Interviewer: A histidine sits among the leucines of this site on ferrous iron transport protein A from Saprospirales, and a nanobody is modelled against it.

The target: MRLNNYSMHLLQLKKNESARIVDYLDKELASRLLTLGLLPETKLTYIRKAPFGGAHYIKFNGHAIALRENEALSIIIEKI

The starting nanobody: QVQLQESGGGLVQAGGSLRLSCAASGRISSFNFMGWYRQAPGKERELVATITRDGDTVYADSVRGRFTIARDNAKNTVYLQMNSLNPEDTAVYYCNAYRPRTRRDPSQSYWGQGTQVTVSS

Co-folded model of the target and the binder:
């Protein structure tokens, strides 16, 4: 199985694009996301970057979730 | 196994520049993601910059426009050019590489030992 052609950073997604989580570059930086259930194979949709900070908003299970910059930078995805 | 070795850290005055290097023992063309993290004493480790095998880059907001990540597959090395340094950039800088899963092997993440960057005012 070949995954590296489709693996990309979350932050390469455009607004309203959906993706599946592949893994995390640093699980310690992503620990809260793992606790929230944002595990490998979870689907998400990118909403937008906050205008004044490093936060990024995604949609997961029908809810908007704010990601801290460190968390967002650690997420590796495949576009759907 | 893959080993990563950082170099190029040191003491520099604010406004100055440094170029960090990360030499890998394995071919870096097999790593989909390579990047730099930093950690200051008492702070959370933060991701600074990443570069994909295809050359796409992502930067933390705090370094955008000042730092440039590049990879040289022929020299098996990733670089971080750091310009317009300020005291808030003081940290130990770590190189990281991510190897994607294959049919035979799980995905793997590799870390260097770190190199100290100190920016004096």

Numbering is sequential along each chain, not an antibody scheme. How should we read the results?

Designer: Every structure and binding effect is a computed estimate, and nothing is measured. Changes are always in the binder; the partners they touch are the target's.

Interviewer: Start with F33Q/Y98I/R103V/S107Y. Phe33 in CDR1 rests against the target's Ser7, Met8, His9 and Ile76. In CDR3, Tyr98 meets Leu25, Ser107 hydrogen-bonds to Asp23, and Arg103 has no steady partner. Your verdict?

Designer: Very unfavourable: predicted binding falls sharply, and no reliable pose emerges. Losing two aromatic rings may matter, but the changes cannot be separated.

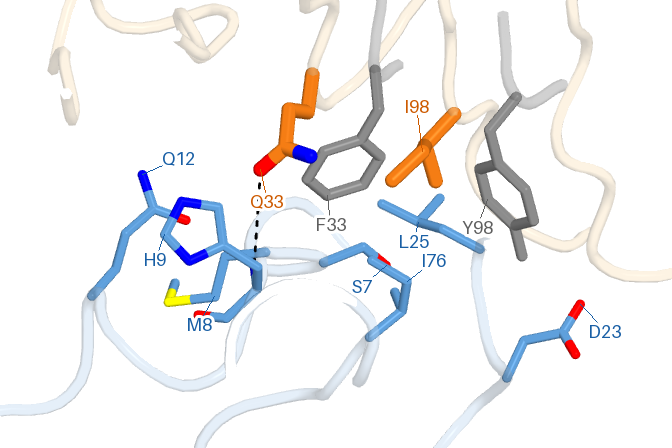
F33Q and Y98I near the target's His9, Leu25 and Ile76, with old side chains gray, new ones orange and target residues blue. Each close-up shows one of several predicted models, with close polar atoms joined by dashes; the text goes by what most predictions agree on, which may be fewer bonds.

Interviewer: Asp56 in CDR2 hydrogen-bonds to Gln12. Would you expect D56Y to bind less well than the starting design?

Designer: No, far better binding is expected, and it becomes the running best. Tyrosine lies against Gln12, probably covering more surface than aspartate can, although binder Val58 loses its contact with Leu11.

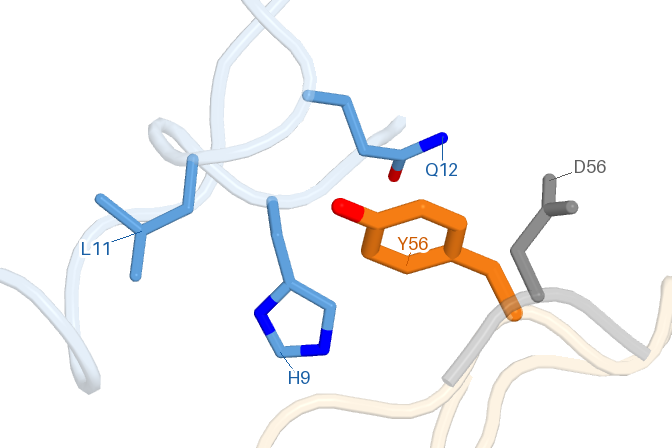
D56Y beside the target's His9, Leu11 and Gln12.

Interviewer: Tyr59 in CDR2 only grazes Glu69 and Leu73. Does Y59A improve predicted affinity?

Designer: No, predicted affinity drops. Alanine grazes the same pair, while binder Arg64 now sits near the target's Lys49, a possible repulsion between positive charges.

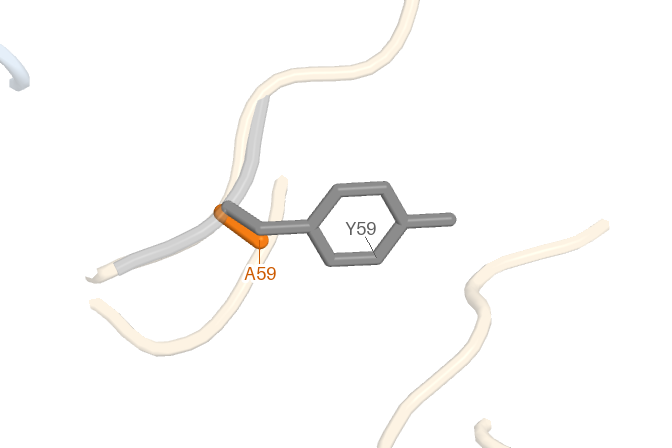
Y59A, with no target residue close enough to draw.

Interviewer: Predict the consequence of Y59V, at that same lightly touching tyrosine.

Designer: Probably weaker engagement in the model. Valine brushes only Glu69. Such faint contacts explain little; the tyrosine may instead support the binder's own shape.

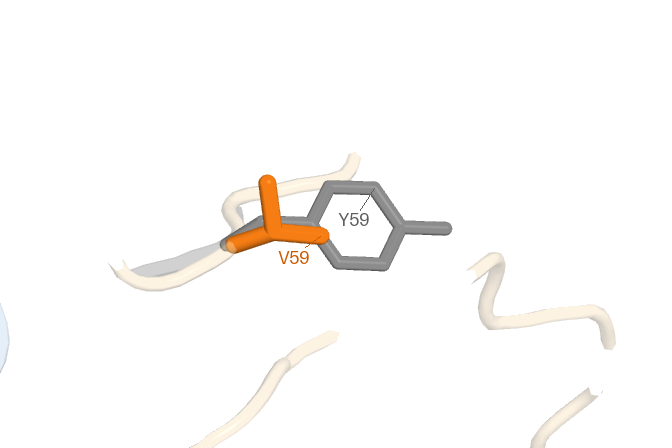
Y59V, with no target residue within drawing range.

Interviewer: Asn32 in CDR1 hydrogen-bonds to the backbone of Asn4. Does N32F cost us anything?

Designer: Yes, a great deal of predicted binding. Phenylalanine cannot make that bond and merely brushes Ser7. Binder Thr50 also loses His9, and Tyr98 its bond to Asp23, suggesting that the bulky ring disturbs the wider fit.

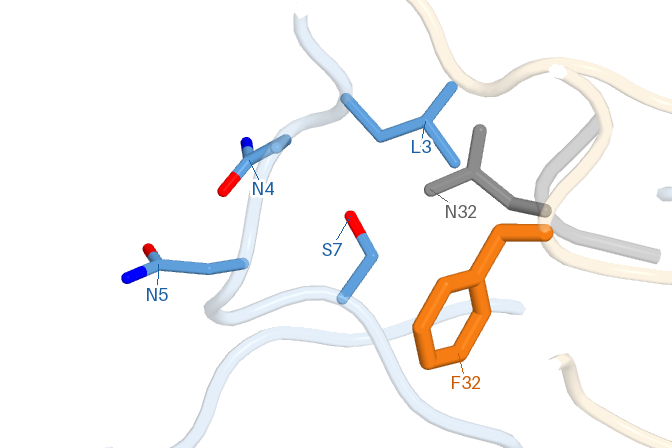
N32F near the target's Leu3, Asn4, Asn5 and Ser7.

Interviewer: N32Q/F33E/Y59F alters that asparagine, the lightly touching Tyr59, and Phe33, which here covers Ser7, Met8, His9, Leu25 and Ile76. What is the verdict?

Designer: Strongly unfavourable in the prediction. Gln32 misses the backbone bond, and Phe59 just grazes Leu73. Glu33 hydrogen-bonds to His9 but gives up Ser7, Met8 and Ile76; a charge plausibly suits this largely greasy patch poorly.

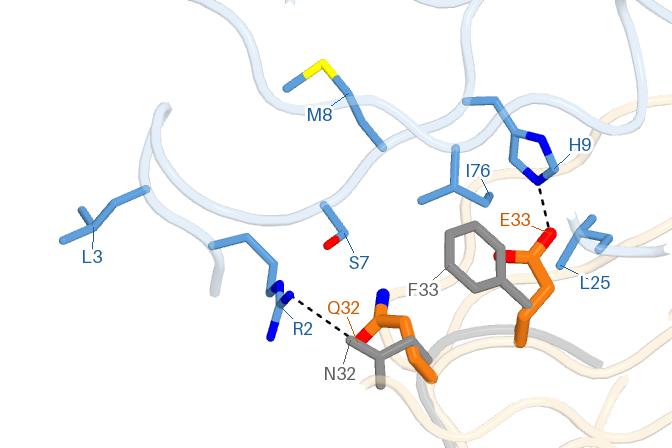
F33E and N32Q near the target's Ser7, Met8, His9, Leu25 and Ile76.

Interviewer: Take N32S/R99Y/T102Q. Asn32 bonds to Asn4, while in CDR3 Arg99 leans on Met1 and Thr102 skims Arg2 and Asn4. Is this mutant predicted to bind less well than the running best?

Designer: Yes, weaker binding is predicted. None of the new residues finds a steady partner, so the hold on the target's N-terminus probably loosens.

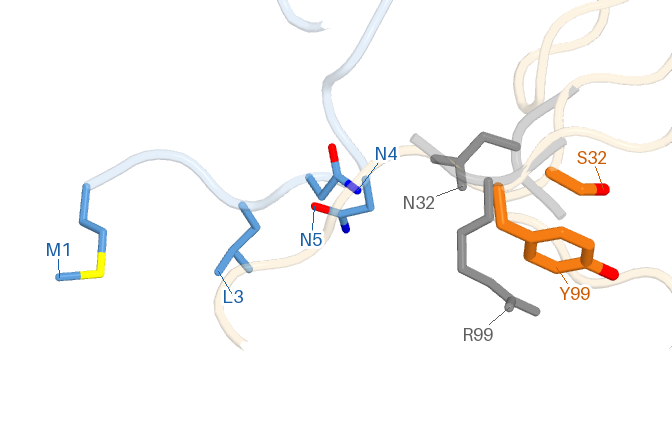
N32S and R99Y near the target's Met1, Leu3, Asn4 and Asn5.

Interviewer: In CDR1, Ser29 and Ser30 skim Leu3, and Phe33 covers its patch around Met8; Tyr56 rests on Gln12. Does S29Q/S30E/F33L/Y56K raise computed affinity?

Designer: No, predicted affinity drops steeply, with no dependable pose. Two contacting rings go at once, a plausible cause that this mutant cannot isolate.

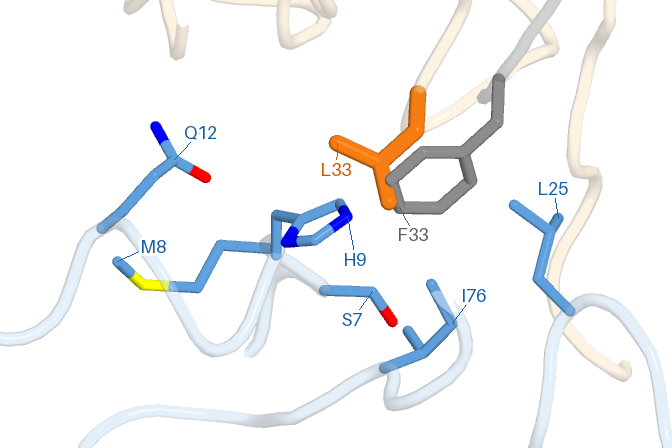
F33L among the target's Ser7, Met8, His9, Leu25 and Ile76.

Interviewer: Tyr98 hydrogen-bonds to Asp23 and the Tyr24 backbone, and touches Leu25. Ser30 skims Leu3, and Gln108 in CDR3 skims Met1. What does S30I/Y98H/Q108L do to engagement?

Designer: Stronger engagement is predicted, and all three changes join the running best. His98, a smaller polar ring, keeps the Asp23 bond and Leu25 contact. Ile30 and Leu108 have no steady partners, and binder Thr50 loses its hold on His9, so the contacts don't explain the gain.

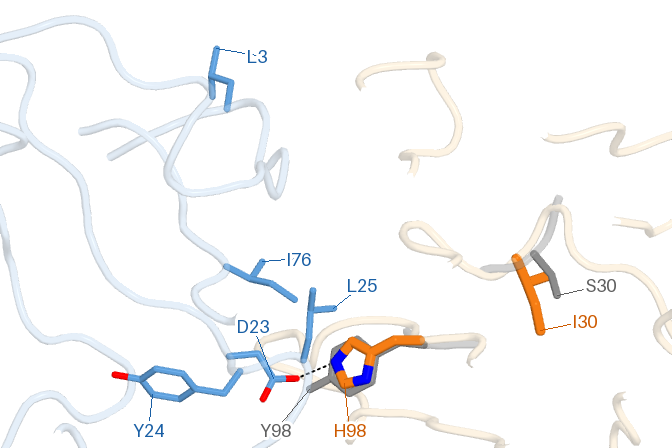
Y98H and S30I with the target's Leu3, Asp23, Tyr24 and Leu25.

Interviewer: Now Phe33 covers Met8, His9, Leu25 and Ile76, and Thr50 in CDR2 grazes His9 and Leu25. Tyr56 touches Leu11 and Gln12, bonding to Leu11's backbone. Arg101 in CDR3 lies along Val22, Asp23 and Pro40. Is there a cost to F33I/T50M/Y56F/R101F?

Designer: Yes, a heavy predicted loss, and the pose becomes uncertain. Phenylalanine lacks tyrosine's hydroxyl and arginine's charge, but any of these changes could be responsible.

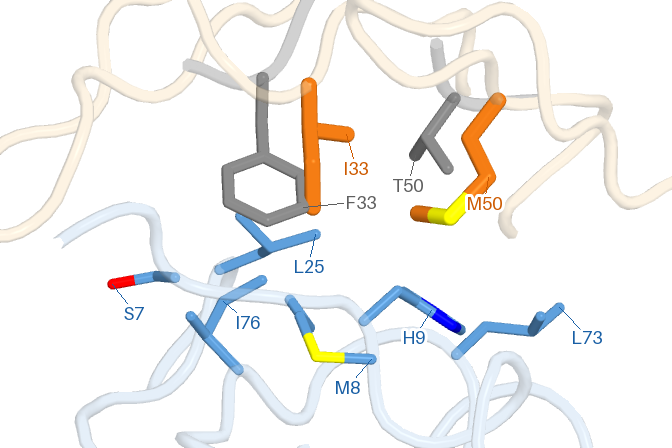
F33I and T50M near the target's Met8, His9, Leu25 and Ile76.

Interviewer: How do you judge Y56D/D105R/S107G/L108R? Tyr56 holds Leu11 and Gln12, Ser107 brushes Asp23, and Asp105 and Leu108 in CDR3 have no steady partners.

Designer: Very unfavourable: computed binding plunges, without a trustworthy pose. The lost ring or CDR3's added positive charge might contribute.

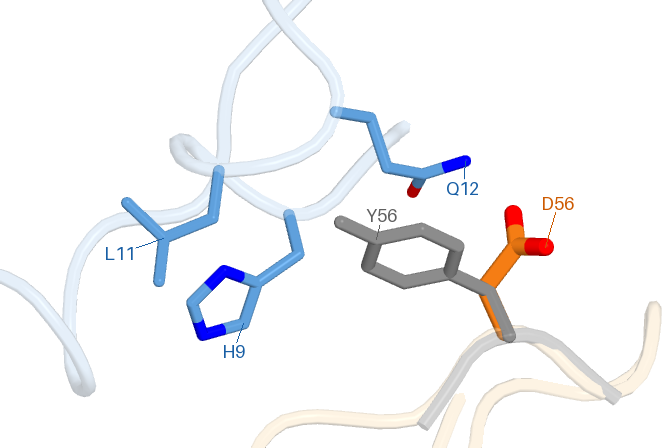
Y56D, with the mutant laid onto the earlier design's pose, beside the target's His9, Leu11 and Gln12.

Interviewer: Is D54E/Y56L/R103N expected to bind less well? Besides replacing Tyr56 at Leu11 and Gln12, it alters partnerless Asp54 in CDR2, and Arg103, which sits near the target's like-charged Arg20.

Designer: Yes, much weaker binding is expected. Leu56 keeps only Gln12, Glu54 grazes Tyr6 and Ser7, and Asn103 has no steady partner. Binder Arg101 loses Val22 and its backbone bond to Asp23. Such losses seem to outweigh any relief from repulsion.

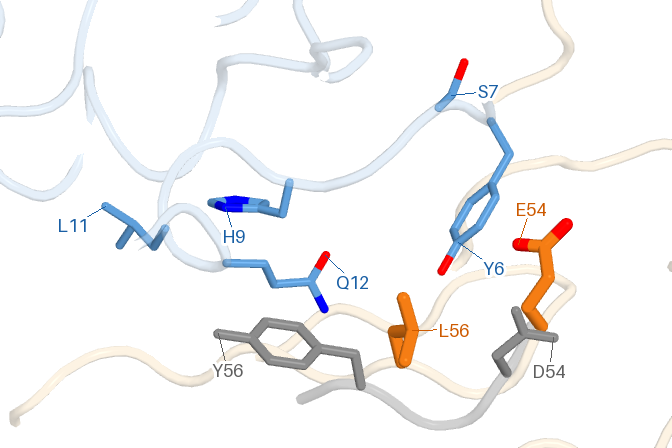
Y56L and D54E near the target's Tyr6, Ser7, Leu11 and Gln12.

Interviewer: Does Y56D alone, replacing the ring on Leu11 and Gln12, improve modelled affinity?

Designer: No, predicted affinity falls a long way. Aspartate hardly reaches Gln12, and binder Val58, Pro100 and Arg101 lose Leu73, Ile76 and Val22 respectively. In this design, tyrosine apparently steadies contacts well beyond its own.

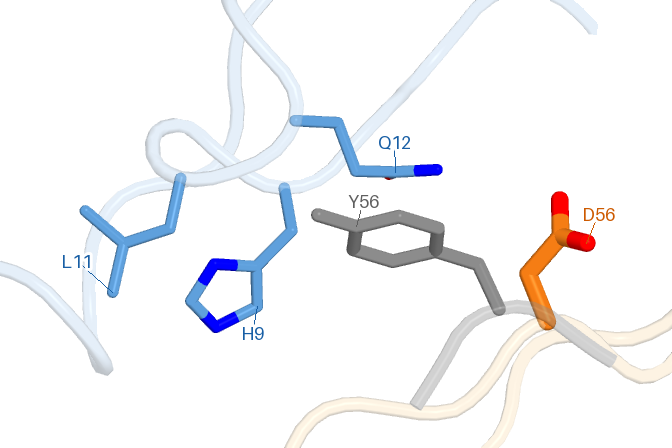
Y56D beside the target's His9, Leu11 and Gln12.

Interviewer: Val58 in CDR2 nestles against His9, Leu11 and Leu73, with Tyr56 on Leu11 and Gln12 and Arg103 near Arg20. Predict the effect of Y56I/V58Y/R103T.

Designer: Far weaker engagement is predicted, with no settled pose. Tyrosine may be too large for valine's space, though position 56 also loses its ring.

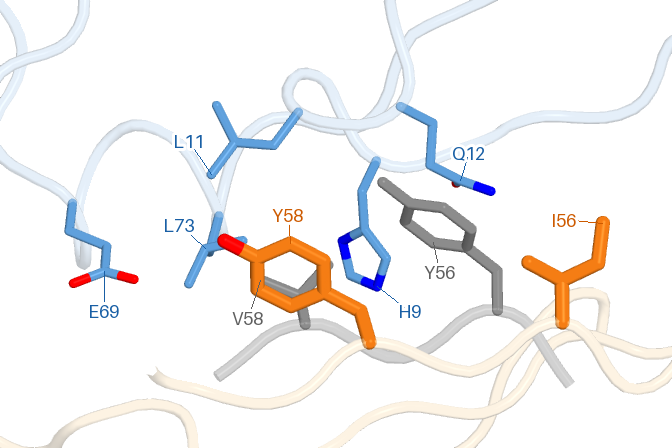
V58Y and Y56I near the target's His9, Leu11, Gln12 and Leu73.

Interviewer: Asn32 now hydrogen-bonds to Ser7, Tyr56 holds Leu11 and Gln12, and His98 meets Asp23 and Leu25. Does N32S/Y56V/H98Y cost anything?

Designer: Yes, predicted binding declines. Ser32 has no steady partner and Val56 keeps only Gln12. Tyr98 retains the Asp23 bond and adds Ile76, apparently without compensating.

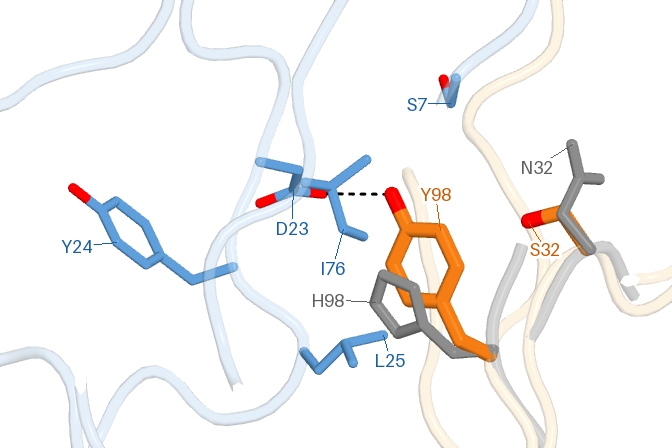
H98Y and N32S near the target's Ser7, Asp23, Leu25 and Ile76.

Interviewer: Thr52 in CDR2 grazes Gln12, Tyr56 holds Leu11 and Gln12, Pro100 in CDR3 touches Ser7 and Ile76, and Arg103 is near Arg20. Your verdict on T52S/Y56D/P100V/R103S?

Designer: Favourable: predicted binding rises, making this the running best. Asp56 touches and hydrogen-bonds to Gln12, Val100 meets Ser7 and Asp23, and neither serine has a steady partner. Elsewhere, binder Asn32 bonds to Asn4's backbone, Glu44 bonds to Asn70, and Arg53 reaches Leu3. Since Y56D alone fares badly, its companions probably adjust the fit or ease the Arg20 repulsion, though none can be singled out.

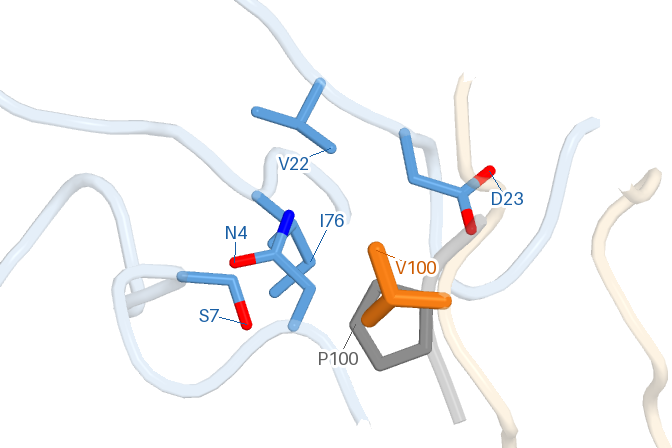
P100V near the target's Asn4, Ser7, Asp23 and Ile76.

Interviewer: Ile30 skims Leu3, Val100 meets Ser7 and Asp23, and Asp105 skims Met1. Is I30S/V100P/D105R predicted to bind less well than the running best?

Designer: Yes, far weaker binding is predicted. None of the replacements has a steady partner, and the contacts just gained by binder Asn32, Glu44 and Arg53 disappear. That fits a role for Val100 in positioning the binder, without isolating it.

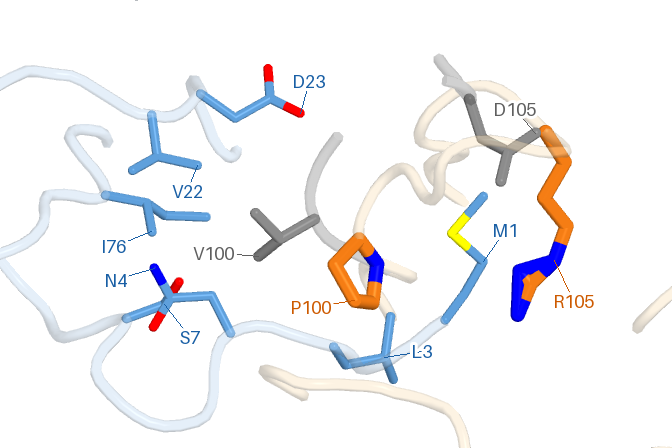
V100P and D105R near the target's Met1, Ser7 and Asp23.

Interviewer: Which design is best overall?

Designer: The one carrying S30I/T52S/Y98H/P100V/R103S/Q108L, with aspartate back at 56. It has a confident modelled interface and is predicted to bind far better than the start.

Its sequence: QVQLQESGGGLVQAGGSLRLSCAASGRISIFNFMGWYRQAPGKERELVATISRDGDTVYADSVRGRFTIARDNAKNTVYLQMNSLNPEDTAVYYCNAHRVRTSRDPSLSYWGQGTQVTVSS

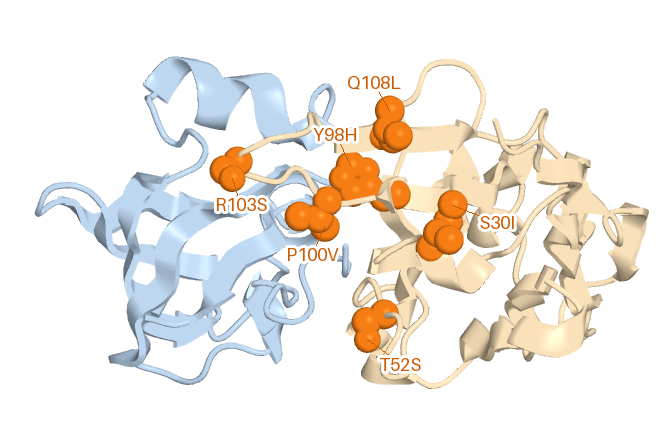
The whole final complex, target pale blue and binder pale orange, with side chains that differ from the start as orange spheres.

Interviewer: What does this target want from a binder?

Designer: The predictions favour hydrophobic contacts edged with polar ones. Binder Phe33 supplies a ring against Met8, Leu25 and Ile76, and compact Val58 sits on His9 and Leu11. Asn32 offers a hydrogen bond to Asn4's backbone. In CDR3, His98 bonds to Asp23, Val100 rests against it, and long, positive Arg101 runs along Val22 and Pro40 to pair with Glu41.

The binder's framework contributes too, though no mutant tests these contacts. Tyr37 and Leu47 cover target leucines, while Glu44, Arg45 and Asp61 form salt bridges with the target's Arg68, Asp26 and Lys49 respectively.

Position 56 depends on context: tyrosine is favoured in both single swaps, yet aspartate serves alongside Ser52, Val100 and Ser103. The predictions argue against shrinking Tyr59 or putting a bulky ring at 32. Every mutant replacing Phe33 or adding Arg105 also fares badly, although always with other changes present.